The target is an Amphi-Trp domain-containing protein from Pseudomonadota: MAKQYWAQIIELDEEMTAATIPGATDHEDAADSLVADFVGAMGGEITSGAVRVWVQGGAEKVYDWKADFTMPDMDEMGDEDEMEVEGEIELTERV

The starting binder is an antibody Fv: VH: QVQLVQSGAEVKKPGASVKVSCKAFGYTFTDYQIHWVRQAPGQGLEWVGWIYPDSGKTNYAQKFQGRVTMTRDTSISTAYMELSRLRSDDTAVYYCARLLWAGLALDIWGQGTMVTVSS VL: DIQMTQSPSSVSASVGDRVTIACRASESIGYDLNWYQQRPGKAPQLLIYAAFFRESGVPSRFSGSGSGTDFTLTINSLQPEDFATYYCQQVRRYPFTFGGGTKLEIK

Backbone model:
């Protein structure tokens, strides 16, 4: 069976639940996917944080992340091409 | 104090049009989309569309395309929704609401405008 | 269009109970899910945005959880003012559809 990745945004005042990340290829891919979704949902108001990622029954890694997202203009919201999130997520594995 | 204040209740006959107003207070009107949501008696919420007051750009749910027109007057911080060719199943409370960037959430709602369509 | 399915459609509960309301999206929406409360005869009010952040003034007994397709609103220690209808809304992509609602009634 393919590996199942879990990820969780951590170290917030509000504690988020862990989520499965279907189709992730490795820990970094899972981290990037969840962080991108989170930053997008917050409208770019939170630009750094931590995320933990683990394989079901396997290894865990924790990353510090930084995001440089640009949200679309209000009048372009809802346009499928303009709603694609563009920006960089920088992941640094905690040792 | 941030709020949206809507025009009063309307009673209309089938085939008529109605224009509902939504005046904004306490924030920069042109910075946020205004969404329109309706609720038929005893029913859930149905999205009608939005207007962005800065540009005047609109988007309508397919169901209302061709019958709804959303406009605004930025000099008085007021959005409008006009619905034409009214029929009895357009009877509903019509809400305006402001969209925030965070969560794309409708954080401030008007009090609602009851539109009754009856012969 | 993304379909939002709420369950249950209604629930009876007593003051002090813990209530859980589910919302399921027809495709993944990440965290792009908001919750609204509507008391009888009133406009809806925002409770939770981005699946888990409480709006200003919302009591801590309300919490949201989930991501992807399955989301939950939980009310711990139900109060008399919590008897209302609750709606989820997805804001992932256009059009921004609502769930059918969950009516919370006094037992």
């Amino acid at each position: 069976m393919a590996k199942q990745y879990w990820a969780q945004i951590i170290e917030l005042d509000e504690e988020m639940t862990a989520a499965t990340i279907p189709g992730a290829t490795d820990h970094e891919d899972a981290a990037d996917s969840l962080v991108a979704d989170f930053v997008g949902a917050m409208g770019g108001e939170i630009t750094s944080g931590a995320v933990r990622v683990w394989v079901q029954g396997g290894a865990e890694k924790v990353y510090d992340w930084k995001a440089d997202f640009t949200m679309p203009d209000m009048d372009e919201m809802g346009d499928e091409d303009e709603m694609e999130v563009e920006g960089e997520i920088e992941l640094t594995e905690r040792v | 104090q941030v709020q949206l204040v809507q025009s009063g209740a309307e009673v209309k006959k089938p085939g008529a049009s109605v224009k509902v107003s939504c005046k904004a207070f306490g924030y920069t009107f042109t910075d946020y989309q205004i969404h329109w949501v309706r609720q038929a008696p005893g029913q859930g919420l149905e999205w009608v569309g939005w207007i962005y007051p800065d540009s005047g750009k609109t988007n309508y749910a397919q169901k209302f395309q061709g019958r709804v027109t959303m406009t605004r007057d930025t000099s008085i911080s007021t959005a409008y929704m006009e619905l034409s060719r009214l029929r009895s199943d357009d009877t509903a409370v019509y809400y305006c609401a402001r969209l925030l960037w965070a969560g794309l959430a409708l954080d401030i709602w008007g009090q609602g405008t009851m539109v009754t369509v009856s012969s | 269009d993304i379909q939002m399915t709420q369950s249950p459609s209604s629930v009876s509960a007593s003051v002090g109970d813990r209530v859980t309301i589910a919302c399921r999206a027809s495709e993944s929406i990440g965290y792009d899910l908001n919750w609204y409360q509507q008391r009888p005869g009133k406009a809806p009010q925002l409770l939770i945005y981005a699946a888990f952040f409480r709006e200003s003034g919302v009591p801590s007994r309300f919490s949201g959880s989930g991501s992807g397709t399955d989301f939950t609103l939980t009310i711990n220690s139900l109060q008399p003012e919590d008897f209302a209808t609750y709606y989820c809304q997805q804001v992932r992509r256009y059009p921004f559809t609502f769930g059918g609602g969950t009516k919370l009634e006094i037992k």

The site combines exposed hydrophobic side chains with acidic ones. The light chain covers the target helix carrying Asp37, Phe38, Ala41 and Met42, along with the loop around Glu14. The heavy chain mainly meets a methionine-rich stretch of the target, from Met71 to Met77. Numbering is sequential along each chain and follows no antibody scheme. All structures here are computed, and every effect is judged from the predicted interface, with nothing measured.

## Design 1: heavy 33

Heavy Gln33→Phe is predicted to leave binding about the same. Glutamine rests against target Met74 and hydrogen-bonds to its backbone. Phenylalanine cannot make that bond, but it touches both Met74 and Met77, while light Tyr94 and Phe96 pick up target Met83. The added nonpolar contact may simply offset the lost bond. The starting binder remains the parent sequence, the best so far and the basis for the next design.

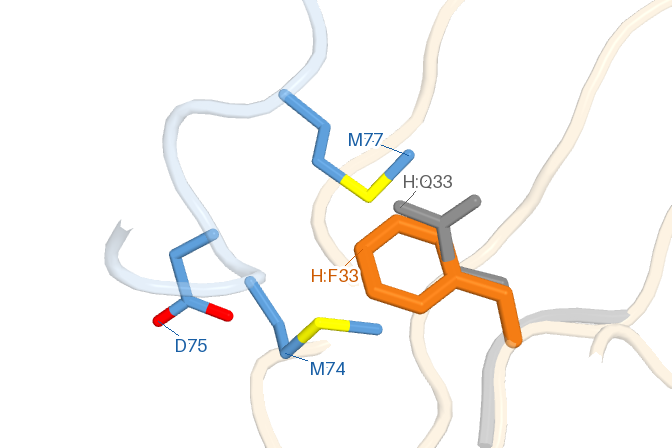
Heavy Gln33→Phe, with the old side chain in gray, the new one in orange, and target Met74, Asp75 and Met77 in blue. Here and below, any dashes link polar atoms that lie close in one sampled model; only those that persist from model to model count as bonds in the text.

## Design 2: light 31 and 92

With light Tyr31→Leu/Arg92→Tyr, the modelled interaction hardly changes in strength. Tyr31 spreads across target Met16, Leu34, Asp37 and Phe38, whereas leucine reaches only Phe38. Tyr92 gives up the arginine's salt bridge to target Asp37 and merely grazes Met83. The contacts do not explain why these losses cost so little. Neither replacement is kept.

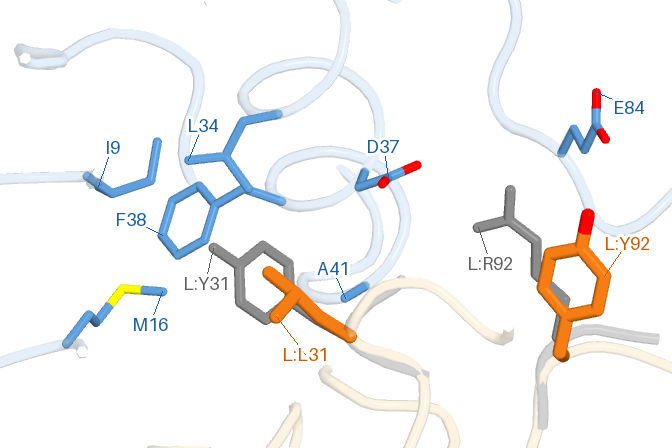
Light Tyr31→Leu/Arg92→Tyr, with target residues including Met16, Leu34, Asp37 and Phe38.

## Design 3: heavy 33

Heavy Gln33→Trp is expected neither to help nor to hurt. The indole stays against target Met74 without the backbone hydrogen bond. Nearby contacts shuffle: heavy Trp50 takes over from Tyr52 at Met74, heavy Ser55 leaves target Asp75, and heavy Trp101 leaves target Met77. Position 33 seems to accept an aromatic ring without profiting from it, and the parent sequence stands.

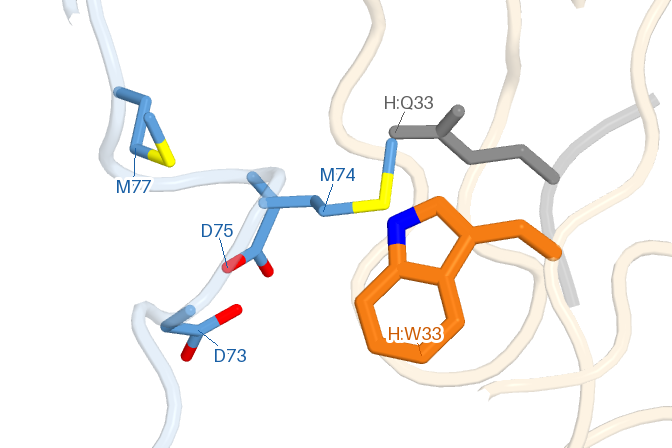
Heavy Gln33→Trp beside target Asp73, Met74, Asp75 and Met77.

## Design 4: heavy 55 and 101

Heavy Ser55→Asn/Trp101→Ala is predicted to impair binding. In the parent sequence, Ser55 touches target Asp75, and Trp101 lies among target Met71, Pro72, Met74 and Met77. The variant cannot be placed reliably, so its contacts are unknown. Flexible methionines mould well around an indole, and alanine's methyl group offers far less surface. That is the likelier cause, although the replacements are not separated. Both are dropped.

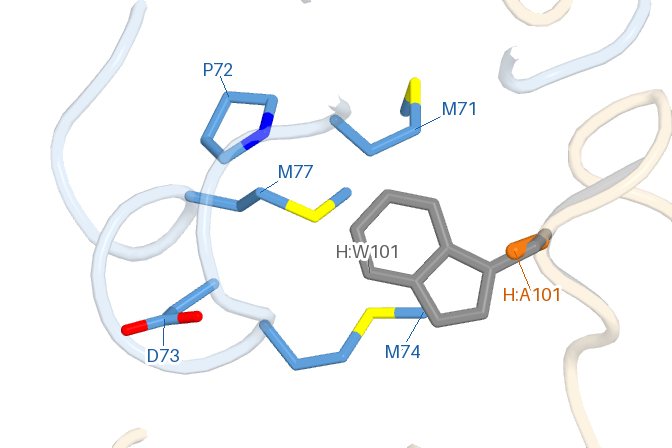
Heavy Trp101→Ala, with target Met71, Pro72, Met74 and Met77.

## Design 5: heavy 104 and light 53

With heavy Leu104→Arg/light Phe53→Ile, the modelled interaction gets stronger. Leu104 touches target Met77, whereas arginine lies against Met83 and hydrogen-bonds to the backbone of Gly40. Its long aliphatic stem and polar tip suit a spot where a methionine sits near an available carbonyl.

The light chain gives up contact. Ile53 keeps target Met42 but loses Glu14 and Phe38, and light Tyr49 leaves Met42. This makes arginine the more plausible source of the gain, though only the pair is tested. Both replacements enter the parent sequence.

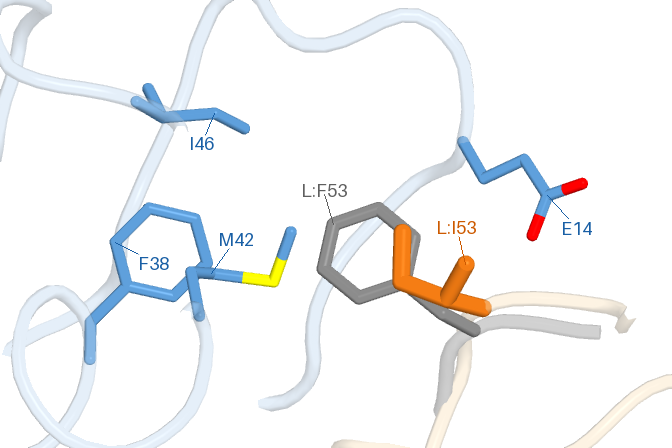
Light Phe53→Ile near target Glu14, Phe38, Met42 and Ile46.

## Design 6: heavy 50 and light 50

Heavy Trp50→Leu/light Ala50→Thr is expected to hurt. The tryptophan only brushes target Met74 and Met77, and leucine makes no consistent contact. On the light chain, threonine keeps alanine's contact with target Ala41 and adds Met42. The large ring may support neighbouring binder residues, or the branched threonine may fit poorly against the helix. The pair is not carried forward.

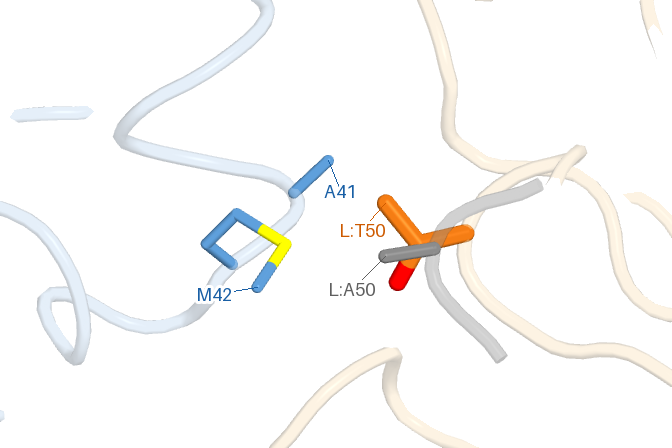
Light Ala50→Thr beside target Ala41 and Met42.

## Design 7: light 32

Light Asp32→Asn weakens the modelled interaction. Either side chain makes only glancing contact with target Ala41, so the contacts offer no explanation. Removing a negative charge might seem attractive against an acidic target, but the aspartate could be helping to organize the binder's own loops. It stays in the parent sequence.

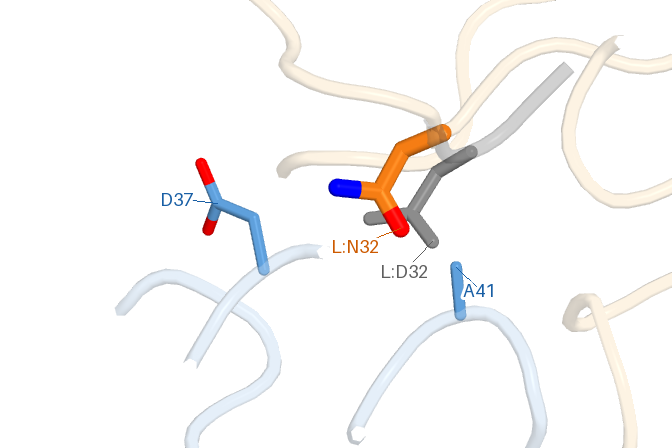
Light Asp32→Asn, with target Asp37 and Ala41.

## Design 8: heavy 31 and 52

Heavy Asp31→Glu/Tyr52→Arg is predicted to impair binding. Position 31 loses its faint contact with target Met74. Tyr52 lies against target Met74 and Asp75, while arginine forms a salt bridge to Asp75 and leaves the methionine.

Elsewhere, heavy Trp101 loses target Met77, heavy Arg104 and light Tyr94 gain contact with Met74, and light Arg93 reaches Asp81. A salt bridge must pay for stripping water from its charges, so it may be a poor exchange for aromatic contact. The parent sequence is retained.

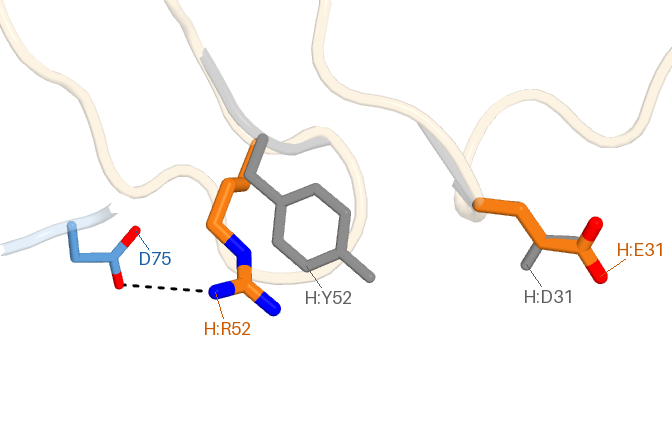
Heavy Asp31→Glu/Tyr52→Arg with target Asp75, the old binder superimposed on the new pose.

## Design 9: heavy 102 and light 96

The modelled interaction gets weaker with heavy Ala102→Arg/light Phe96→Pro. Arginine adds a salt bridge to target Glu45, which alanine already touches, and proline keeps the contact with target Met83. Other gains include a salt bridge from heavy Lys57 to target Asp79, although light Phe52 loses target Leu12. These mostly favourable changes do not account for the result. Proline may strain its loop or remove support between the chains. Neither replacement is kept.

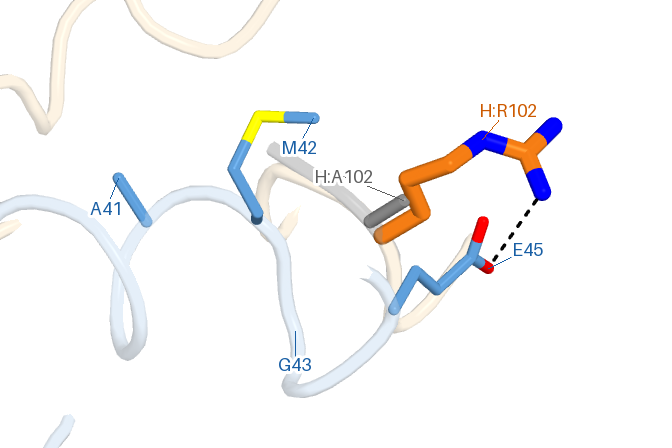
Heavy Ala102→Arg near target Ala41, Met42, Gly43 and Glu45.

## Design 10: light 92

On its own, light Arg92→Tyr is expected to hurt. In the current parent sequence, the arginine forms salt bridges to target Asp37 and Glu82, and its backbone hydrogen-bonds to that of Met83. Tyrosine only touches and hydrogen-bonds to Glu82. Positive charge appears valuable between these acids, so arginine stays. In design 2, Leu31 may have offset the loss, or the arginine may have mattered less when it paired only with Asp37.

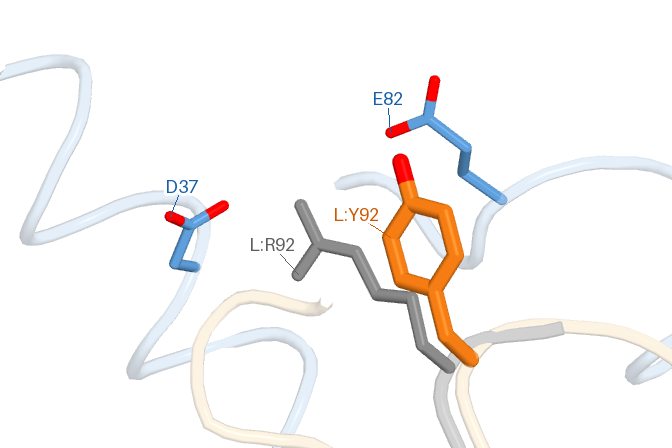
Light Arg92→Tyr, with target Asp37 and Glu82.

## Design 11: heavy 59

Heavy Asn59→Gln makes no appreciable difference to predicted binding. Both amides skim target Gly78 and Asp79. Heavy Trp101 gains target Met83, while light Tyr94 loses Met77 and Gly78. The longer side chain finds no new partner at this edge of the interface, and the parent sequence keeps asparagine.

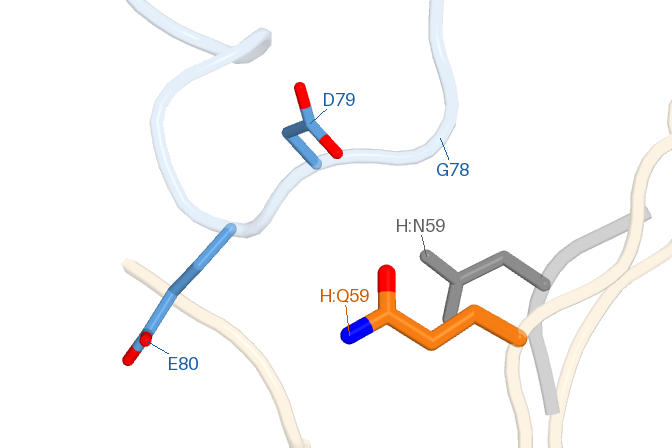
Heavy Asn59→Gln beside target Gly78, Asp79 and Glu80.

## Design 12: light 31

Light Tyr31→Ala is predicted to improve binding. Alanine keeps target Asp37 and gives up Met16, Leu34 and Phe38, and light Phe52 and Ile53 also lose hydrophobic contacts. The gains appear on the heavy chain: Trp101 hydrogen-bonds to the backbone of target Gly43 and touches Glu45, while Arg104 adds a bond to the backbone of Ala41.

Removing the bulky ring may let heavy CDR3 settle against the end of the helix. A side chain can touch much of the target and still be a liability. Ala31 joins the parent sequence.

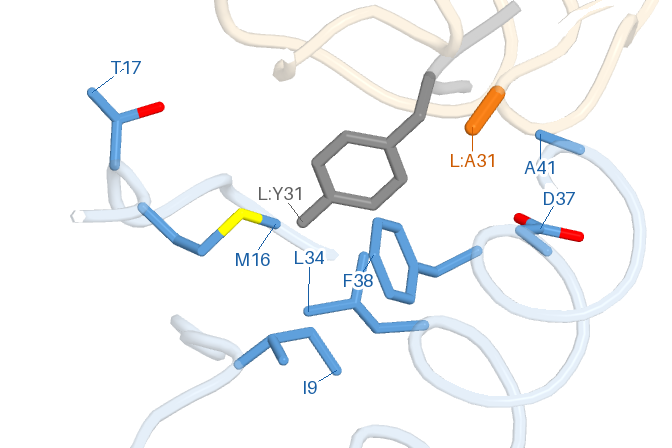
Light Tyr31→Ala, with target residues including Met16, Leu34, Asp37 and Phe38.

## Design 13: heavy 59 and 104

Heavy Asn59→Gln/Arg104→Asn is expected to hurt severely. In the parent sequence, Asn59 hydrogen-bonds to the backbone of target Gly78. Arg104 bonds to the backbones of target Gly40 and Ala41 while lying against Met77 and Met83. No trustworthy arrangement emerges for the variant.

Because Gln59 is neutral in design 11, suspicion falls on Asn104, which is probably too short to do arginine's job. That earlier comparison uses a different parent sequence, so position 59 may also contribute. Both replacements are rejected.

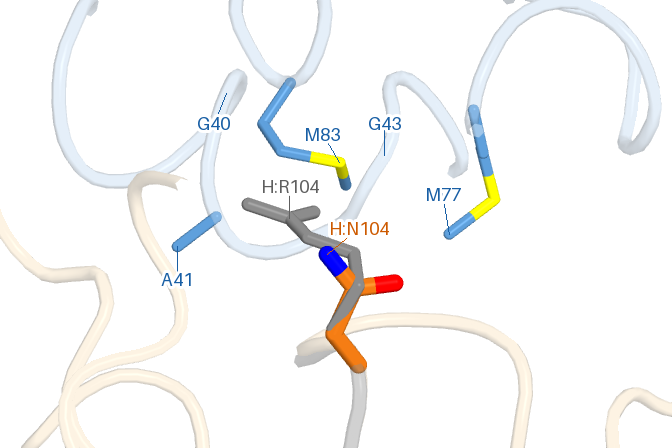
Heavy Arg104→Asn with target Gly40, Ala41, Met77 and Met83, the variant superimposed on the earlier design's pose.

## Design 14: light 31 and 94

Light Ala31→Leu/Tyr94→Leu strengthens the modelled interaction. Leu31 keeps target Asp37 and adds Phe38. Leu94 only grazes target Asp79, giving up tyrosine's contacts with Met77 and Gly78, including a hydrogen bond to the Met77 backbone. Light Phe52 regains target Leu12 and Phe38, and light Arg92 regains its salt bridge to Asp37. Some contacts with target Ala19, Met42 and Glu45 are lost.

Leucine may fill the space beside the helix without tyrosine's bulk, but the contribution of position 94 cannot be separated. Both replacements are carried forward.

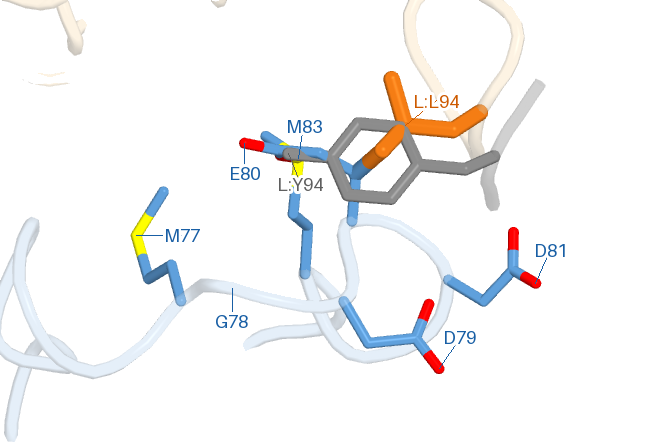
Light Tyr94→Leu near target Met77, Gly78, Asp79 and Met83.

## Design 15: heavy 59

With heavy Asn59→Ile, predicted binding holds steady. Asparagine now only brushes target Asp79, and isoleucine has no lasting contact. Light Leu31 gains target Leu34 as heavy Gln33 loses Met74. Position 59 again looks peripheral, and the parent sequence is unchanged.

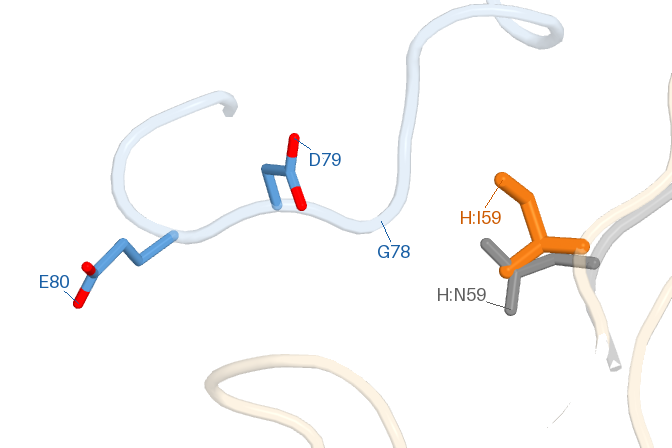
Heavy Asn59→Ile, with target Gly78, Asp79 and Glu80.

## Design 16: heavy 33 and 102

Heavy Gln33→Leu/Ala102→Arg leaves the modelled interaction about as strong as before. Leu33 keeps target Met74 and adds Met77. Where Ala102 skims the surface, arginine lies against target Met42 and forms a salt bridge to Glu45. Light Arg54 gains a hydrogen bond from its backbone to target Glu14, and heavy Ser55 loses its bond to Asp75. As in design 9, a variant with the Glu45 salt bridge shows no net benefit, and it is not adopted.

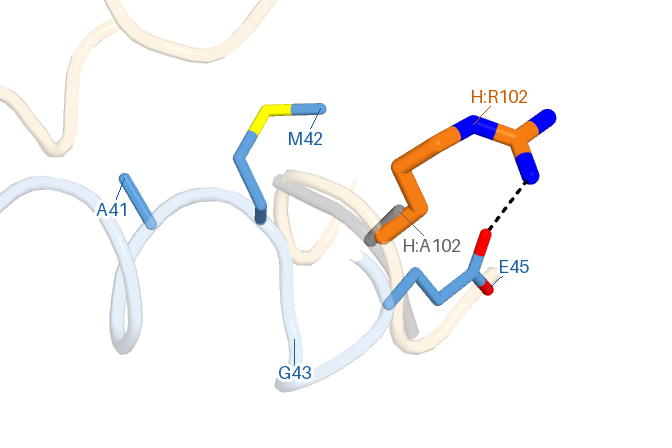
Heavy Ala102→Arg beside target Ala41, Met42, Gly43 and Glu45.

## The resulting binder

The best overall is design 14, which is predicted to bind far better than the start. It carries heavy Leu104→Arg and light Tyr31→Leu/Phe53→Ile/Tyr94→Leu.

Its sequence is: VH: QVQLVQSGAEVKKPGASVKVSCKAFGYTFTDYQIHWVRQAPGQGLEWVGWIYPDSGKTNYAQKFQGRVTMTRDTSISTAYMELSRLRSDDTAVYYCARLLWAGRALDIWGQGTMVTVSS VL: DIQMTQSPSSVSASVGDRVTIACRASESIGLDLNWYQQRPGKAPQLLIYAAFIRESGVPSRFSGSGSGTDFTLTINSLQPEDFATYYCQQVRRLPFTFGGGTKLEIK

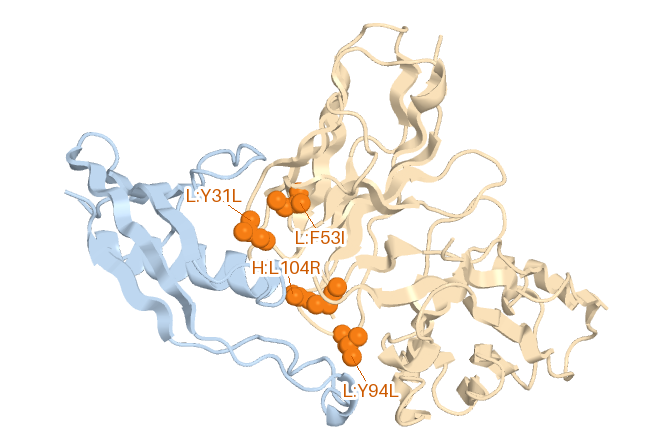
The whole final complex, with the target in pale blue, the binder in pale orange, and side chains that differ from the start as orange spheres.

## What the target asks of a binder

The predictions favor a heavy CDR3 that engages both the target's methionines and its exposed backbone. That means a large aromatic at heavy 101, among target Met71, Met74, Met77 and Met83, and a long hydrogen-bond donor, arginine, at heavy 104 to reach target Gly40. An aromatic at heavy 52 also seems to suit target Met74. All of these preferences are inferred from paired replacements.

On the light chain, the predictions favor arginine at 92 near target Asp37, aspartate over asparagine at 32, and a nonpolar side chain smaller than tyrosine at 31. Light Phe52 covers the target's hydrophobic patch around Phe38, and light Arg54 pairs with target Glu14, though neither is varied.

Heavy 33 and 59 tolerate several side chains with no predicted gain. The changes to avoid are shortening heavy 101 or 104, removing the charge at light 32 or 92 and, less certainly, giving up the rings at heavy 50, heavy 52 or light 96. Although the target is acidic, the designs that add salt bridges to its Glu45 or Asp75 are not predicted to bind better.